Client: What are we starting from?

Consultant: A nanobody, numbered sequentially, against a phage tail assembly protein from Mailhella.

Target: MNDVTPVTVTLNYPVQFGDELVTELKFTRRVRFSDMVDASAGALSMGDMARIIGRLTGQDRQVIMRLEGDDIARVMEAATPFLGSGRTTGE

Starting nanobody: QVQLQESGGGLVQAGGSLRLSCAASGNVLMISSMGWYRQAPGKEREFVAGIDSRGTNYADSVKGRFTISRDNAKNTVYLQMNSLKPEDTAVYYCAAFDFSSPTLYWGQGTQVTVSS

The binder's S33, Y37, F47 and A95 surround target F33, while Y37 and R45 hydrogen-bond to the target's backbone. In CDR3, F97 lies against target M36, L44 and L83, and P102 and L104 pair backbones with target L44 and G42. Every structure, gain and loss here is a computational estimate, not a measurement.

Client: What would you expect S33T, F97R and L104D to do to binding?

Consultant: Probably weaken it greatly, and no reliable pose emerges. F97 and L104 both cover target M36, so charges there plausibly disrupt a hydrophobic patch.

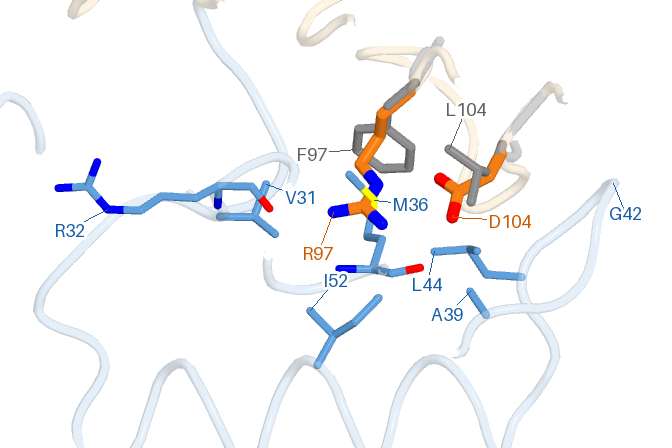
F97R and L104D overlaid on the earlier pose near target M36 and L44, with old side chains gray, new ones orange and target residues blue. Here and below, any dashes link polar atoms that lie close in one sampled model; the text follows the consensus of the predictions, so the two can differ.

Client: Briefly, what is the expected effect of L29I, F99V and P102I?

Consultant: They are expected to diminish binding. Position 29 stays out of steady contact and V99 still meets target G84. I102 keeps the backbone bond to target L44 but loses target L83, which may be the cost.

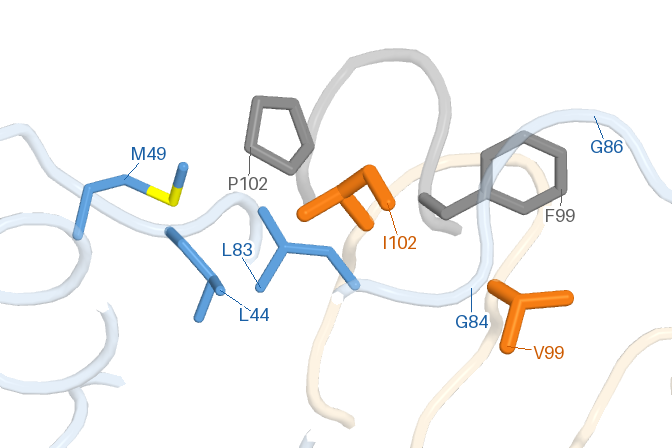
P102I and F99V near target L44, L83 and G84.

Client: Does the S32L, F97R, L104N variant bind more tightly than the reference?

Consultant: No, far less tightly by prediction, with its placement uncertain. S32 only grazed the target, so I suspect the polar replacements for F97 and L104.

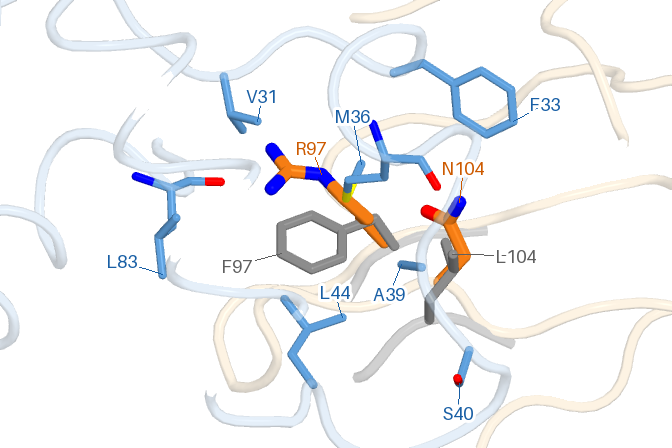
L104N and F97R overlaid on the earlier pose near target M36 and L44.

Client: I'm worried G35K with S53N might wreck binding. Should I be?

Consultant: Yes, binding is predicted to worsen sharply, leaving no trustworthy pose. The binder's G35 just brushes target F33, and lysine may crowd that ring. S53N, near target R30 and G86, could also contribute.

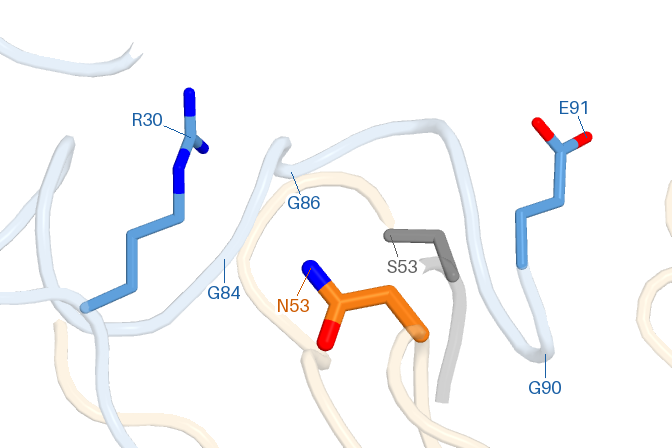
S53N near target R30 and G86.

Client: Are S33T, R54G and F97E tolerated without loss of affinity?

Consultant: No, much predicted affinity is lost, and the complex is unresolved. Glycine removes the side chain that lay against target R30, and glutamate likely suits F97's greasy surroundings poorly.

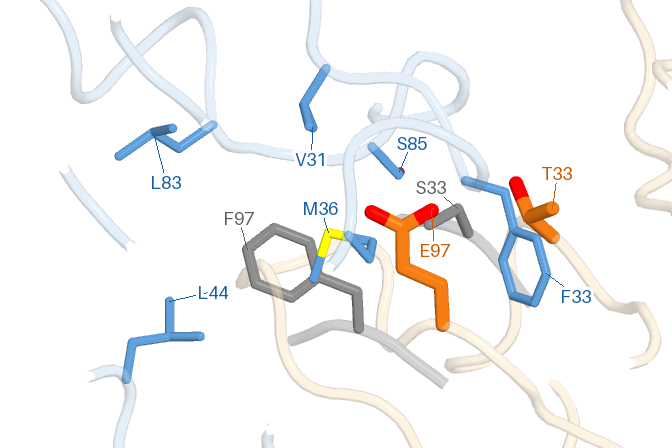
F97E and S33T near target F33, M36 and L44.

Client: Following L29V, A95P and F97D, how does the binder compare?

Consultant: It is modelled to bind far worse, without a dependable pose. L29 had no steady contact, but proline may distort the strand beside target F33, and aspartate again replaces F97's ring with a charge.

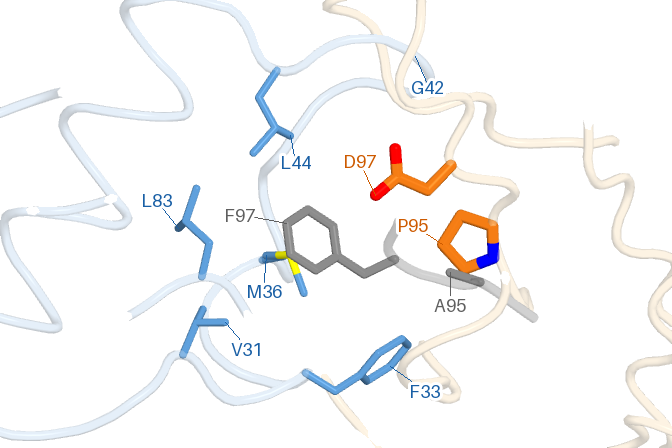
F97D and A95P overlaid on the earlier pose near target F33 and M36.

Client: What should G35V, R54Q and F97I do to binding?

Consultant: Probably weaken it severely, with no convincing placement. Isoleucine keeps position 97 hydrophobic, so shape may matter too. However, valine could crowd target F33, and R54's bond to the backbone of target V31 is also at stake.

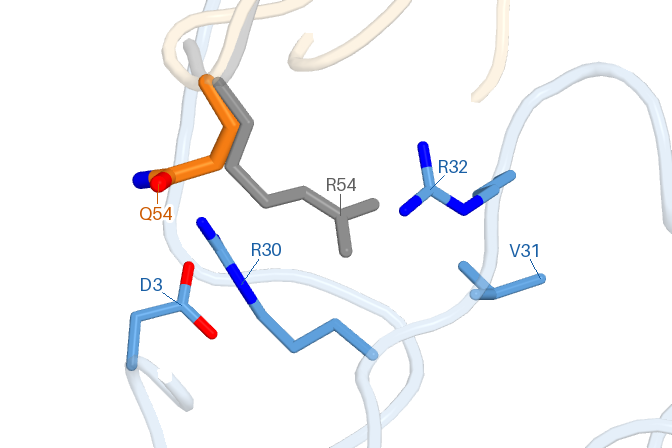
R54Q overlaid on the earlier pose near target R30, V31 and R32.

Client: What effect is expected from F99G, S100E and P102R?

Consultant: They are expected to enhance binding, and this becomes the reference. R102 preserves proline's contacts with target L44 and L83, reaches target M49 and hydrogen-bonds to target T80. Its long stem and polar tip seem suited to this mixed surface. G99 and E100 only skim the target, though no mutation is isolated.

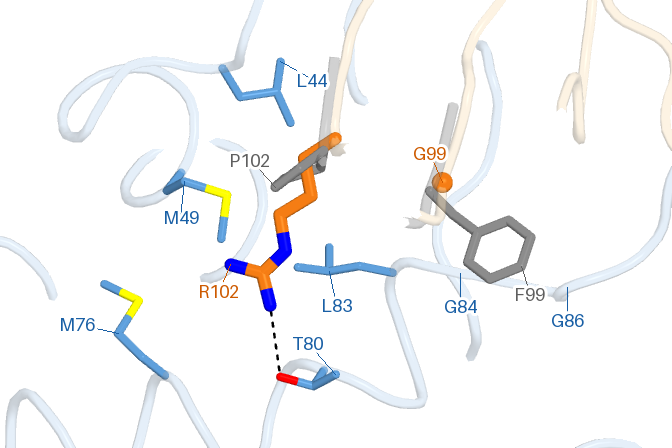
P102R and F99G near target L44, T80 and L83.

Client: Does adding D52Y and N57D give tighter binding?

Consultant: Yes, tighter by prediction, so both carry forward. In CDR2, D52 had no steady contact, whereas Y52 rests against target R32 and F33 and hydrogen-bonds to the latter's backbone. Tyrosine offers both a ring and a hydroxyl, which may explain the gain. D57 only grazes target R32, and the binder's F97 gains target V31 and F33.

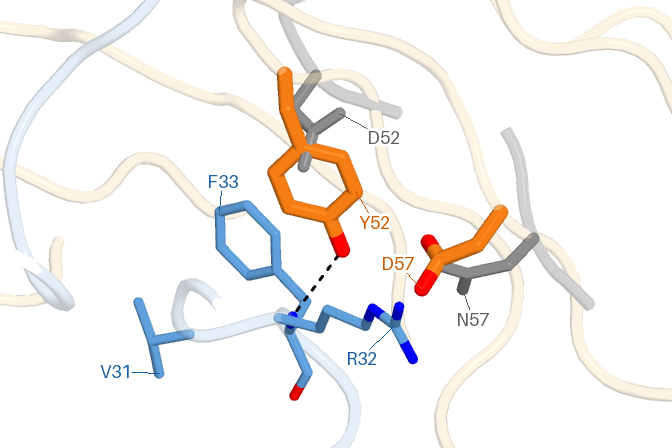
D52Y and N57D near target R32 and F33.

Client: Should I worry about Y52K with A95I?

Consultant: Yes, predicted binding worsens greatly. K52 bonds to the backbone of target V31 but gives up tyrosine's contacts with target R32 and F33. I95 still touches that F33, so the missing ring is my main suspect.

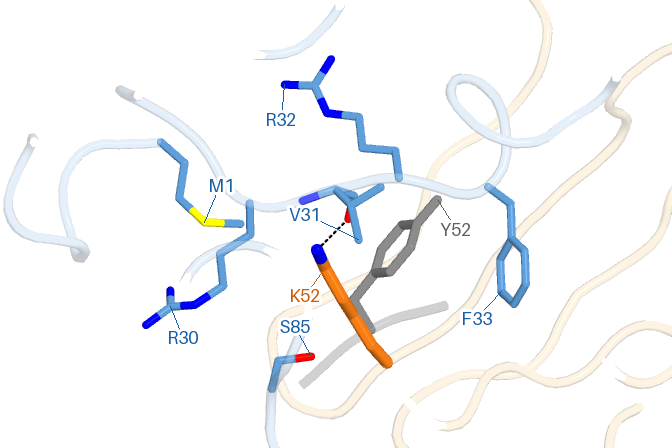
Y52K near target V31, R32 and F33.

Client: Are Y52D, F97R and R102P tolerated?

Consultant: No, computed affinity falls steeply and the pose shifts. The two reversions surrender contacts with target R32, F33 and T80. R97 bonds to the backbone of target L83, but keeps only M36 of its hydrophobic partners on the target.

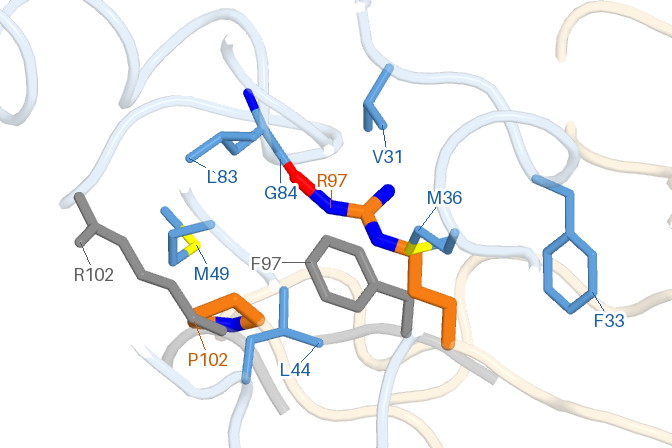
R102P and F97R near target M36, L44 and L83.

Client: How does the binder compare after S53W and L104Q?

Consultant: It is predicted to bind much worse. S53 was hydrogen-bonding to the backbone of target G86 and R87, while bulky W53 lies against target T88 instead. Q104 keeps the backbone pairing but loses target F33, as does the binder's Y52. Either mutation could be responsible.

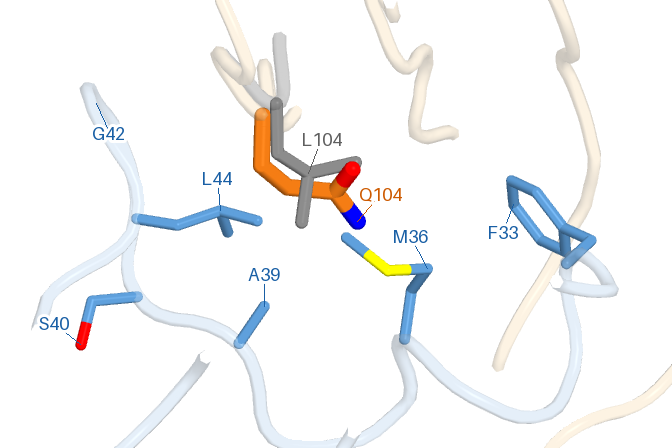
L104Q near target F33, M36 and G42.

Client: What would you expect from S33A, Y52V and T103A?

Consultant: Probably much weaker binding. All three side chains shrink: V52 has no steady contact, A33 hardly reaches target F33, and A103 just skims target G42 and A43. The interface appears underfilled.

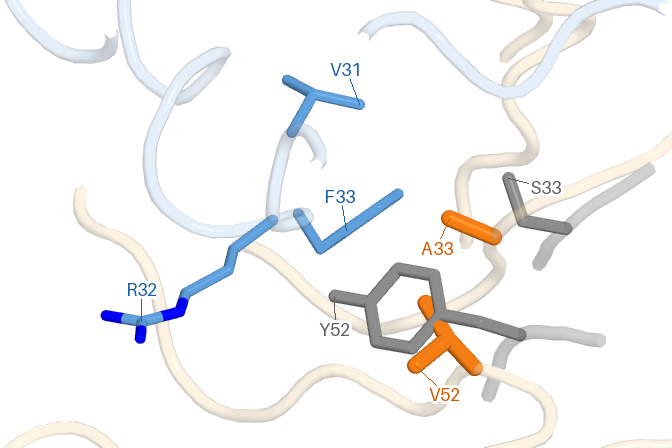
Y52V and S33A near target R32 and F33.

Client: In short, what is expected of G35V, R54W and G99M?

Consultant: They are expected to diminish binding greatly, and no credible pose remains. Tryptophan cannot form the salt bridge that R54 makes with target D3 in the reference, and valine may again crowd target F33. The role of M99, replacing a glycine near target L83, is unclear.

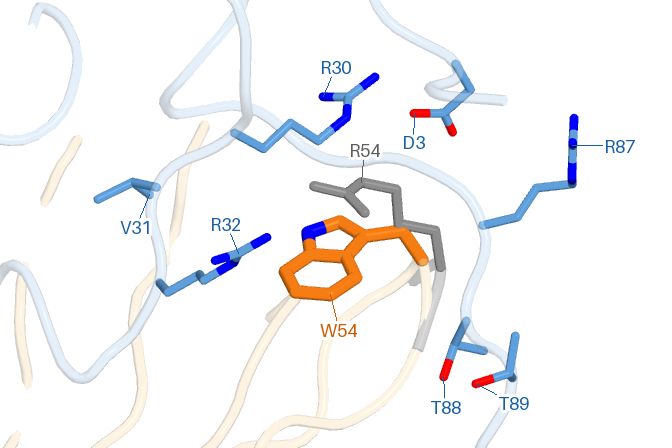
R54W overlaid on the earlier pose near target D3 and R30.

Client: Does the S32Y, I51H, G99H variant bind more tightly?

Consultant: Yes, more tightly in the prediction, making it the reference. G99 barely reached target L83, but H99 hydrogen-bonds to its backbone and lies along target G84 and S85. A polar ring plausibly suits that exposed backbone. Y32 and H51 make no steady contact but might act indirectly, as the binder's M30 and S53 gain bonds to target R87 and S85.

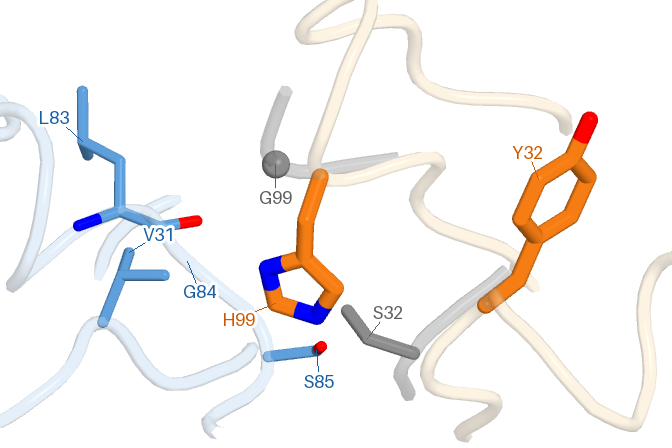
G99H and S32Y near target L83, G84 and S85.

Client: Could F97R, R102F and L104G wreck binding?

Consultant: Yes, a large loss is predicted. R97 loses target L44, and F102 loses the hydrogen bonds to both target L44 and T80. G104 keeps its backbone pairing but no longer covers target A39. Together they seem to loosen CDR3's grip.

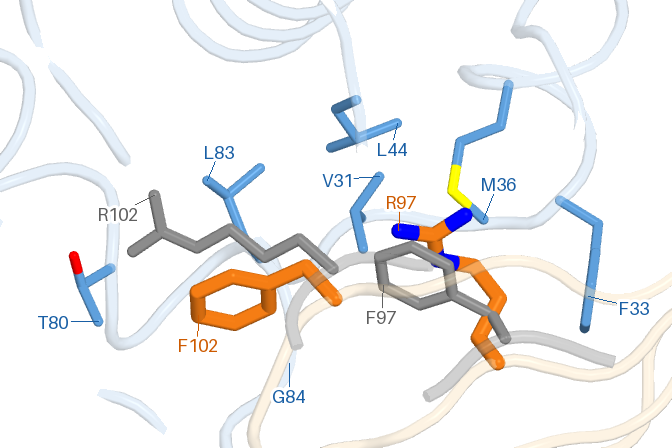
R102F and F97R near target L44, T80 and L83.

Client: Which design is best overall?

Consultant: The one carrying S32Y, I51H, D52Y, N57D, F99H, S100E and P102R. It is predicted to bind far better than the start, with a confidently modelled interface.

Final nanobody: QVQLQESGGGLVQAGGSLRLSCAASGNVLMIYSMGWYRQAPGKEREFVAGHYSRGTDYADSVKGRFTISRDNAKNTVYLQMNSLKPEDTAVYYCAAFDHESRTLYWGQGTQVTVSS

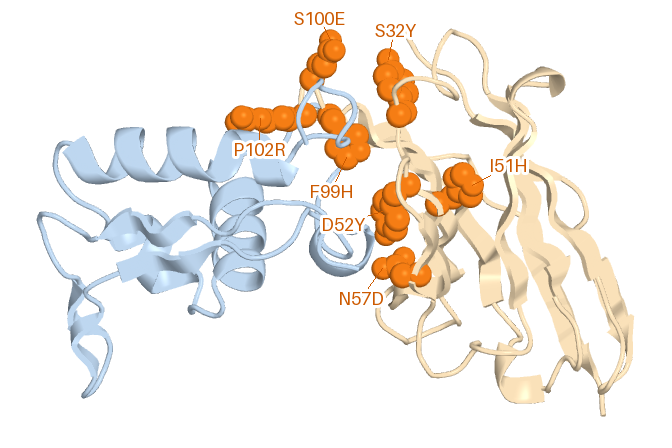
The final complex, with the target pale blue, the binder pale orange and side chains that differ from the start as orange spheres.

Client: So what does this target want from a binder?

Consultant: The predictions favor enclosing target F33 with the binder's aromatic Y37, F47, Y52 and F97, alongside small S33, G35 and A95. F97 also covers target M36 and L44. Around that core they favor hydrogen-bonding side chains: R102 for target T80, H99 and S53 for the backbone of target L83 and S85, and R54, which ends up in a salt bridge with target E91. Backbone pairing from binder positions 102 and 104 to target L44 and G42 holds CDR3 in place.

They disfavor charge at binder position 97, bulk at 35, losing the ring at 52, and replacing leucine at 104 with polar residues or glycine. Mutations always came in groups, so each of these preferences is an inference.